Side-chain changes in a minibinder against a CopY family regulator

The binder covered a largely helical surface of a CopY family transcriptional regulator from Planctomycetota, a stretch of leucines, isoleucines and phenylalanines bordered by charged residues. All structures and binding effects described here were computed rather than measured, so experiments might tell a different story.

Target sequence: MARPKAKQLTERELEIMHVFWQQDACGVAEVQQNLEESGRPLAYTTVSTLVKILEEKGFLEQVNDQRPYQFQAVRSFSEVSGRLISDLIERVFGGSREALLTRLFDPGQISAKERKLIESLLEQQPPEPSKQTGKSKRKPPRSS

Starting binder, a three-helix design: SEEEERLEILRAFFLIAGLLAEQGNKELGRAFARLAVRRYPRQGPEAARRAKRQASRFEERISQ

Throughout, the replaced residues belong to the binder and the partners they touch belong to the target.

1. The first mutant combined Phe32 to Met and Arg39 to Leu in helix 2. Phe32 had rested on target Phe105, Ile110 and Ile118, while Arg39 bonded to the Leu104 backbone and paired with Asp106. The predicted outcome was a large loss of affinity. No reliable pose emerged, perhaps because an aromatic anchor and a polar one were removed together.

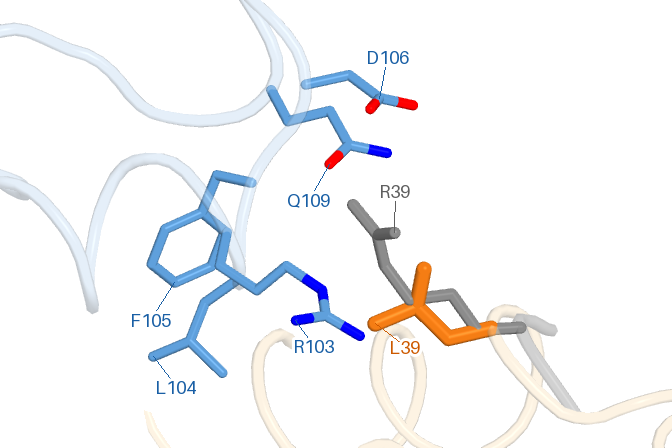
Arg39 to Leu, overlaid on the earlier design's pose near target Leu104 and Asp106, with the old side chain gray, the new one orange and target residues blue. Each close-up shows one of several predicted models, with close polar atoms joined by dashes; the text follows the consensus of the predictions, so the two can differ.

2. Next came Glu5 to Ile, Glu22 to Gln and Leu35 to Asn. The old residues had touched target Val92, Phe77, and Phe105 with Gln109, respectively. Predicted binding went up, and all three were carried into the running best. Ile5 offered Val92 a nonpolar partner, Gln22 only grazed Phe77, and Asn35 bonded to the Leu104 backbone while keeping Phe105. Shedding two charges beside nonpolar residues may have helped, though no replacement was isolated.

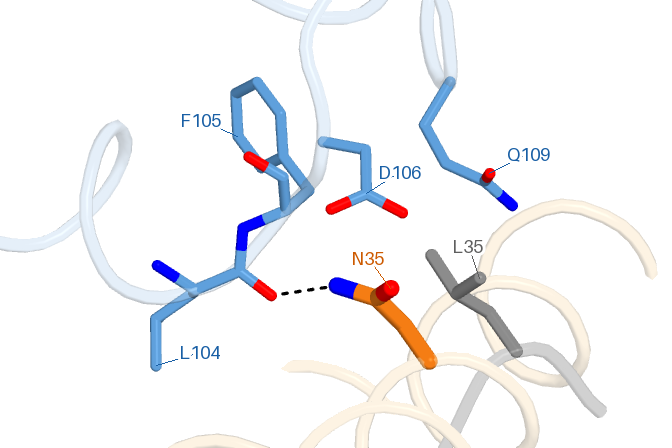
Leu35 to Asn beside target Leu104, Phe105 and Gln109.

3. Arg6 to Glu and Gly18 to Asp altered helix 1, where Arg6 had no lasting partner and Gly18 hardly reached target Phe77. In the model the pair seemed to help, and both were kept. Glu6 formed a salt bridge with Arg103, Asp18 lay against Phe77, and the binder's Phe13 gained Leu100 and Arg103. Charge complementarity was a plausible cause, even though Asn35 lost its backbone bond.

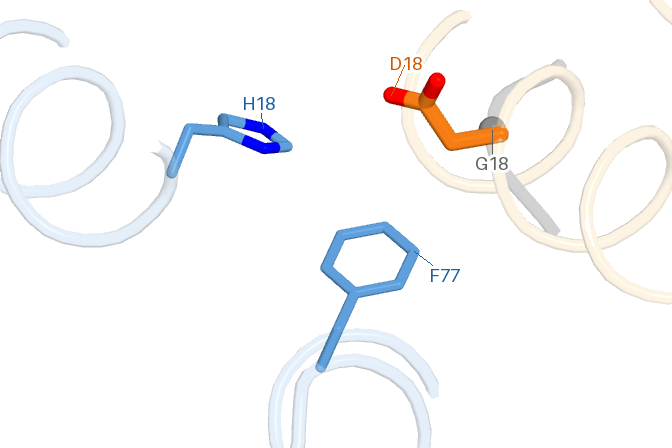
Gly18 to Asp near target His18 and Phe77.

4. Here Gln23 to Phe and Ala36 to Met were examined, at positions that had just brushed target Leu121 and Leu104, respectively. Predicted binding was greatly diminished. Phe23 settled on Leu121, whereas Met36 found no stable partner. These contacts did not explain so large a drop.

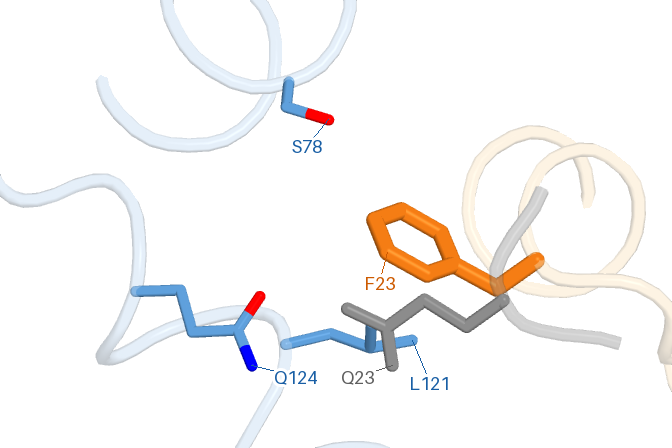
Gln23 to Phe near target Ser78, Leu121 and Gln124.

5. This mutant paired Ala12 to Ile with Leu19 to Glu. Ala12 had scarcely reached target Ile85 and Leu88, while Leu19 sat among Phe77, Ser78, Ser81 and Leu121. The calculations indicated that the pair disfavored complex formation. Ile12 contacted Leu84, Ile85 and Leu88, and Glu19 hydrogen-bonded to both serines. Those bonds may not have repaid the cost of partly burying a carboxylate.

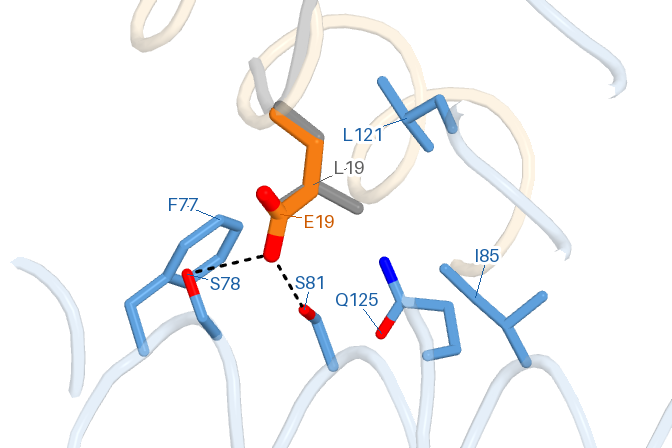
Leu19 to Glu among target Phe77, Ser78, Ser81 and Leu121.

6. Phe13 to Val, Asp18 to Asn and Phe32 to Trp came together. Phe13 had covered target Leu100, Arg103 and Leu104, Asp18 touched Phe77, and Phe32 by now met Leu101, Leu104, Phe105 and Ile118. As I read the prediction, this was a heavy loss for binding. Asn18 and Trp32 kept their partners, but Val13 reached only Leu104. Underfilling that site was a likely cost, and the bulkier indole may have added another.

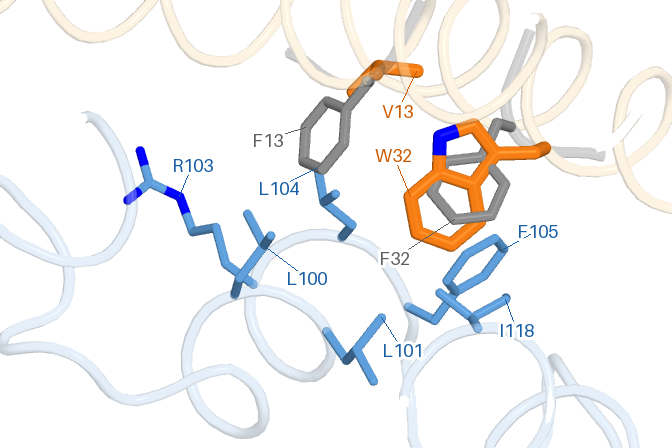
Phe32 to Trp and Phe13 to Val against target Leu100, Leu104, Phe105 and Ile118.

7. Leu20 to Tyr and Gln22 to Met replaced residues lying on target Ile118 and Leu121, and on Phe77, respectively. The predicted result was a steep fall in affinity. Met22 stayed on Phe77, and Tyr20 added hydrogen bonds to the backbone of Leu117 and Ile118. The contacts gave no clear reason, although the ring may have crowded that helix.

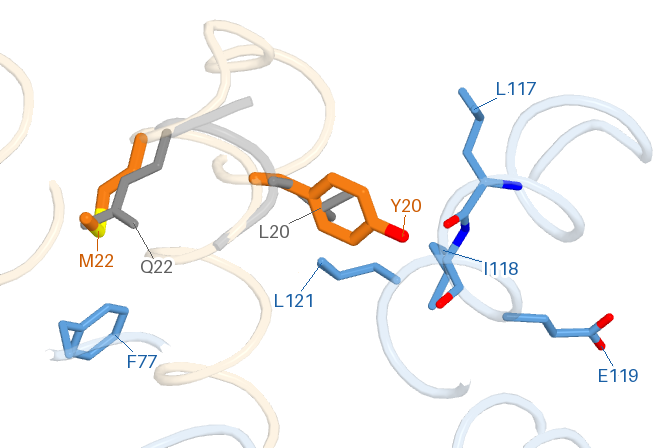
Leu20 to Tyr and Gln22 to Met near target Phe77, Leu117, Ile118 and Leu121.

8. The next mutant carried Leu28 to Glu and Gln54 to His. Leu28 had leaned on target Glu114 and Ile118, and Gln54 had no regular contact. Modelled binding went down sharply. His54 bonded to Glu11, but Glu28 exchanged its partners for Leu117, and the binder's Phe13 lost Leu100 and Arg103. A polar side chain probably served Ile118 poorly, with repulsion from Glu114 possibly compounding it.

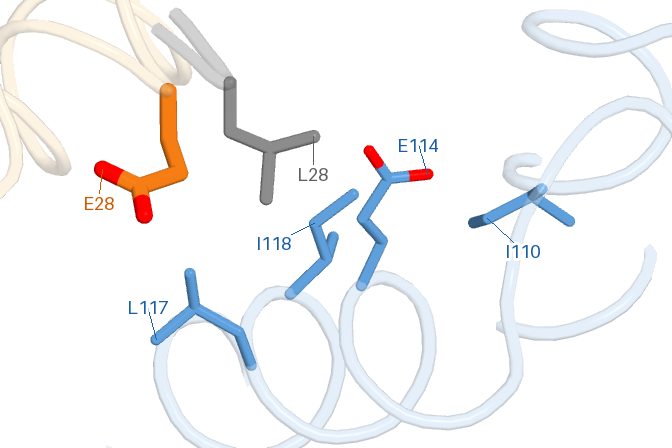
Leu28 to Glu near target Glu114, Leu117 and Ile118.

9. Arg11 to Lys and Arg61 to Asn followed. Arg11 had bonded to the backbone of target Leu9 and touched Leu14, while Arg61 lay on His18. The change seemed to hurt predicted binding badly. Lys11 touched only the target's Glu11, and Asn61 held nothing. Keeping a positive charge at position 11 apparently could not make up for the lost contacts.

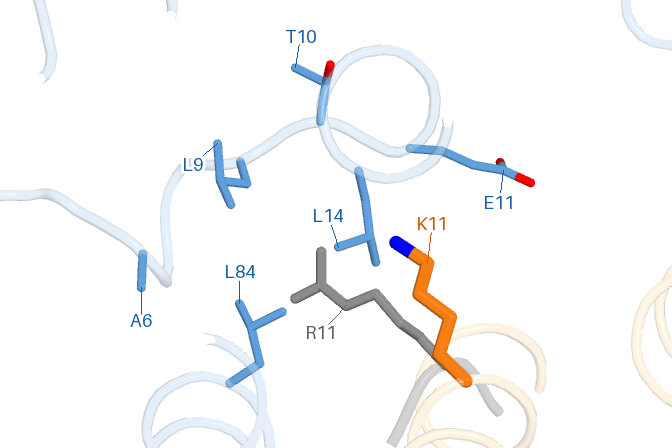
Arg11 to Lys near target Leu9, Glu11 and Leu14.

10. Asp18 to Glu and Glu60 to Ala were then examined. Asp18 had rested on target Phe77, and Glu60 skimmed Ser38. Computed binding was essentially unaffected, so the running best stood. Glu18 reached His18 as well as Phe77, and Ala60 had no partner, suggesting some latitude at both positions.

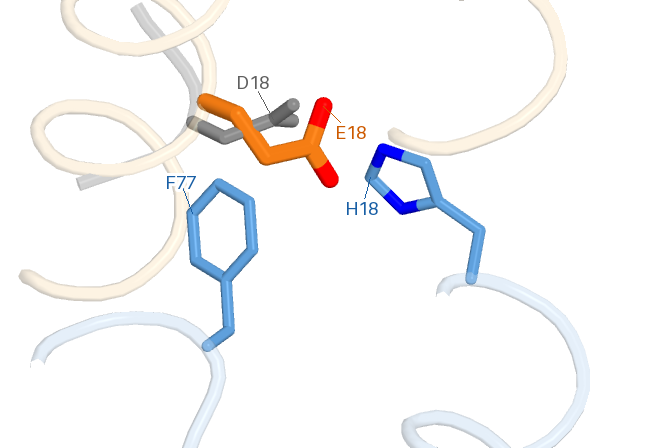
Asp18 to Glu beside target His18 and Phe77.

11. This mutant combined Arg11 to Gln with Ala12 to Val. Arg11 had engaged target Leu14 and the Leu9 backbone, and Ala12 lay just within reach of Ile85 and Leu88. The calculations indicated that the pair favored complex formation, and both entered the running best. Gln11 preserved the contacts that lysine had lost, while Val12 nestled against Ile85, Leu88 and Leu100. I would infer that filling this nonpolar gap while retaining the backbone bond paid off.

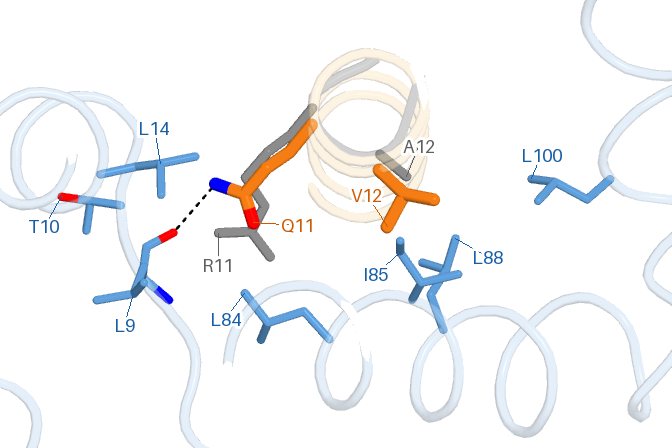
Arg11 to Gln and Ala12 to Val near target Leu9, Leu14, Ile85, Leu88 and Leu100.

12. Glu6 to Met, Ile16 to Arg and Asn35 to Asp were made together. Glu6 had paired with target Arg103, Ile16 touched Ile85 and Leu122, and Asn35 met Leu104 and Phe105 and now bonded to Gln109. To my eye, the prediction was a severe loss for binding. No dependable pose was found. Placing arginine among aliphatic side chains was one suspect, alongside giving up the salt bridge.

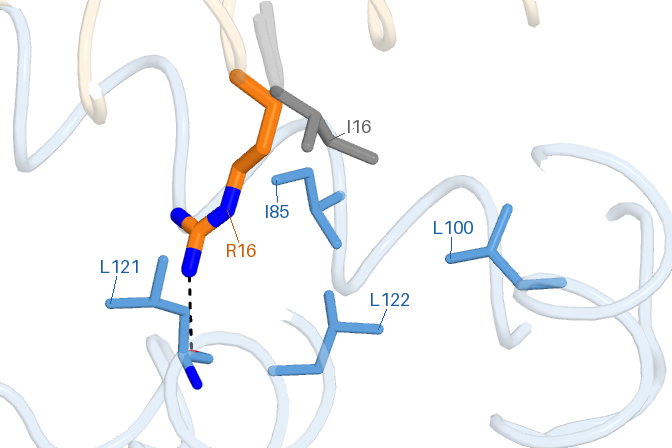
Ile16 to Arg near target Ile85, Leu100, Leu121 and Leu122.

13. Glu6 to Arg and Asn35 to Leu restored two starting residues, where Glu6 had engaged target Arg103 and Asn35 had engaged Leu104, Phe105 and Gln109. The predicted outcome was a loss of affinity. Arg6 put a like charge near Arg103, and Leu35 touched Phe105 and Gln109 without a hydrogen bond. Either could have contributed.

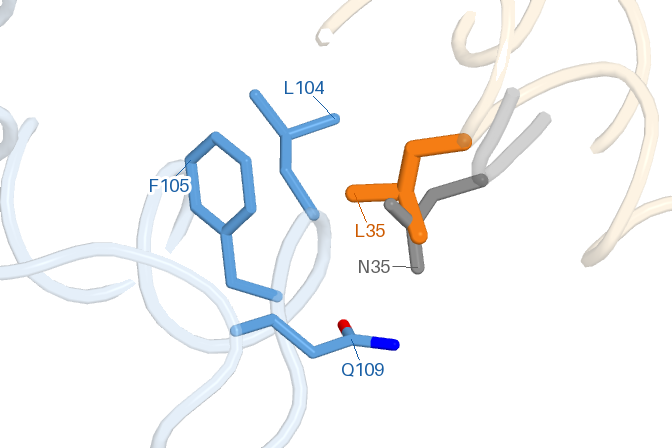
Asn35 to Leu beside target Leu104, Phe105 and Gln109.

14. In helix 3, Arg53 to Lys and Arg61 to Leu replaced a salt-bridge partner of target Glu11 and a residue resting on His18. Predicted binding went down. Lys53 bridged Glu11 and Glu15 but approached the positive Arg40, and the binder's Arg57 lost its own bridge to Glu15. Leu61 merely grazed the target's Gln22. Repulsion and the lost His18 contact may have outweighed the new pairing.

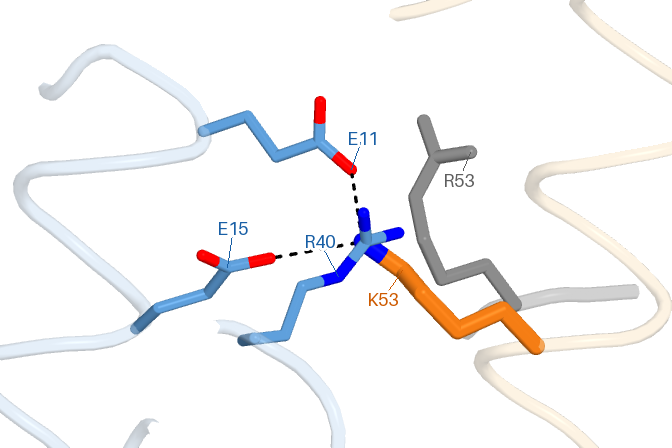
Arg53 to Lys among target Glu11, Glu15 and Arg40.

15. Arg50 to Met was combined with Arg61 to Leu. Arg50 had formed a salt bridge with target Glu11, and Arg61 touched His18. By the model, this seemed to hurt. Met50 still touched Glu11 but could not pair with its charge, and Leu61 again left His18. That shared replacement could have accounted for both this loss and the previous one.

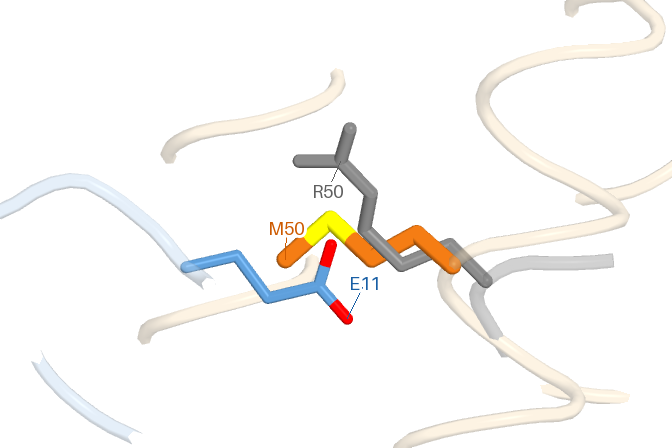
Arg50 to Met beside target Glu11.

16. Here Phe32 to Tyr and Tyr40 to Ile were examined. Phe32 had sat among target Leu101, Leu104, Phe105 and Ile118, and Tyr40 lightly touched Arg103. Predicted binding was strongly diminished. Ile40 remained marginal, while Tyr32 lost both leucines and the binder's Phe13 lost Leu100 and Arg103. The pocket seemed closely fitted to phenylalanine, although no alternative was tested alone.

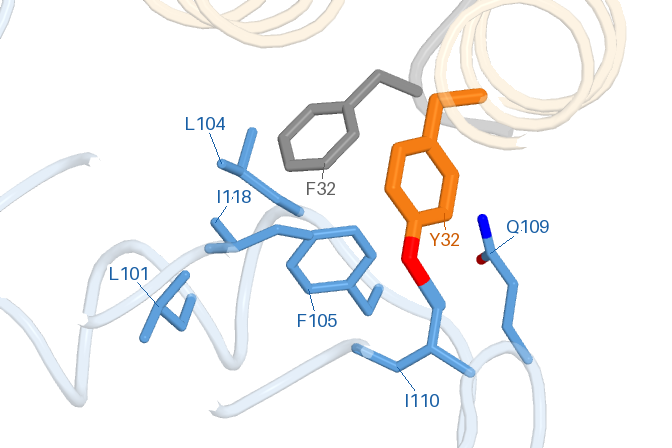
Phe32 to Tyr among target Leu101, Leu104, Phe105 and Ile118.

17. This mutant carried Leu28 to Asn, Ala31 to Tyr and Gln54 to Trp. Leu28 had touched target Glu114 and Ile118, Ala31 touched Phe105, and Gln54 by now bonded to Glu11. The calculations indicated that the set strongly disfavored complex formation. Trp54 kept a bond to Glu11, but Asn28 and Tyr31 only brushed Leu117 and Glu114, respectively. As with glutamate at position 28, lost nonpolar packing was a likely cause.

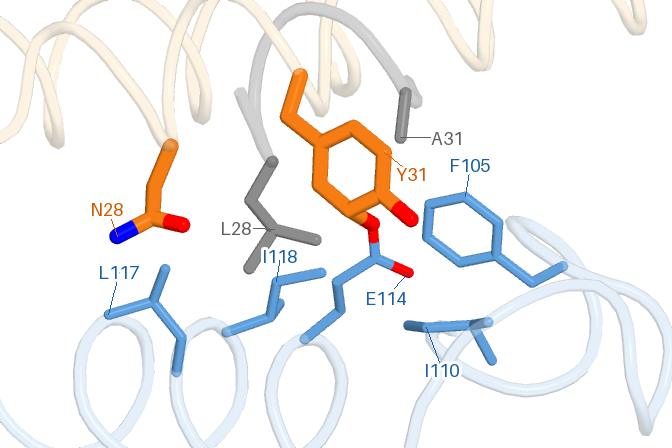
Leu28 to Asn and Ala31 to Tyr near target Phe105, Glu114, Leu117 and Ile118.

18. Glu6 to Gln, Tyr40 to His and Arg61 to Tyr changed the salt-bridge partner of target Arg103, a faint neighbor of that same arginine, and the residue on His18. The way I see it, the model showed a major loss for binding. Gln6 hardly reached Arg103, His40 had no partner, and Tyr61 skimmed the target's Gln22. Losing the salt bridge and the His18 contact fitted the earlier results at positions 6 and 61.

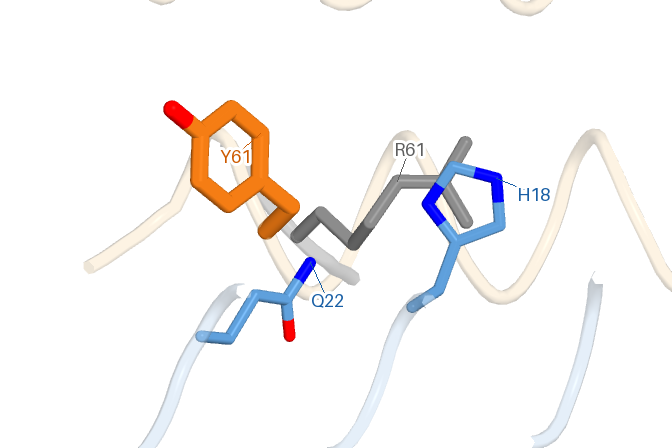
Arg61 to Tyr near target His18 and Gln22.

The best design overall was mutant 11, which had accumulated Ile5, Glu6, Gln11, Val12, Asp18, Gln22 and Asn35. Its interface was modelled with confidence, and it was predicted to bind far better than the start.

Final binder: SEEEIELEILQVFFLIADLLAQQGNKELGRAFARNAVRRYPRQGPEAARRAKRQASRFEERISQ

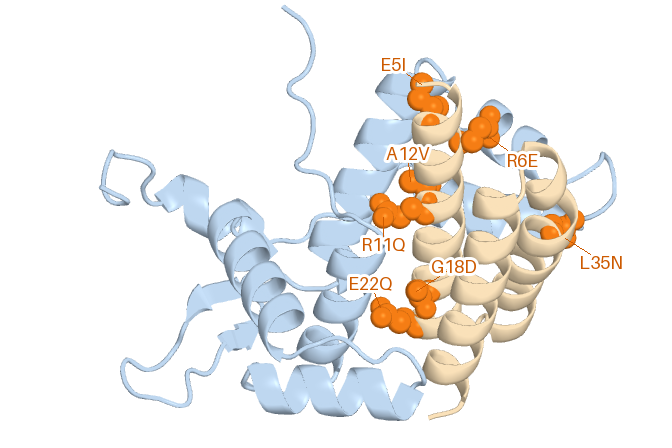
The final complex, with the target pale blue, the binder pale orange and side chains that differ from the start as orange spheres.

Because replacements always came in groups, the lessons for single positions remained inferences. The predictions favored a closely fitted nonpolar core. The binder's Ile9, Val12, Leu15, Ile16 and Leu19 covered the target from Phe77 to Phe93, its Phe13 and Phe32 covered Leu100 to Phe105, and its Leu20 and Leu28 met Ile118. Around that core, they favored an acid at binder position 6 for target Arg103, glutamine at 11 for the Leu9 backbone, and asparagine at 35 near Gln109. They also favored keeping the binder's arginines at 39 for target Asp106, at 50 and 53 for Glu11, and at 61 for His18. What they argued against was charge at binder positions 16 and 19, polarity at 28, a smaller residue at 13, new aromatic bulk at 20, 23 or 31, and exchanging Phe32 even for a close relative.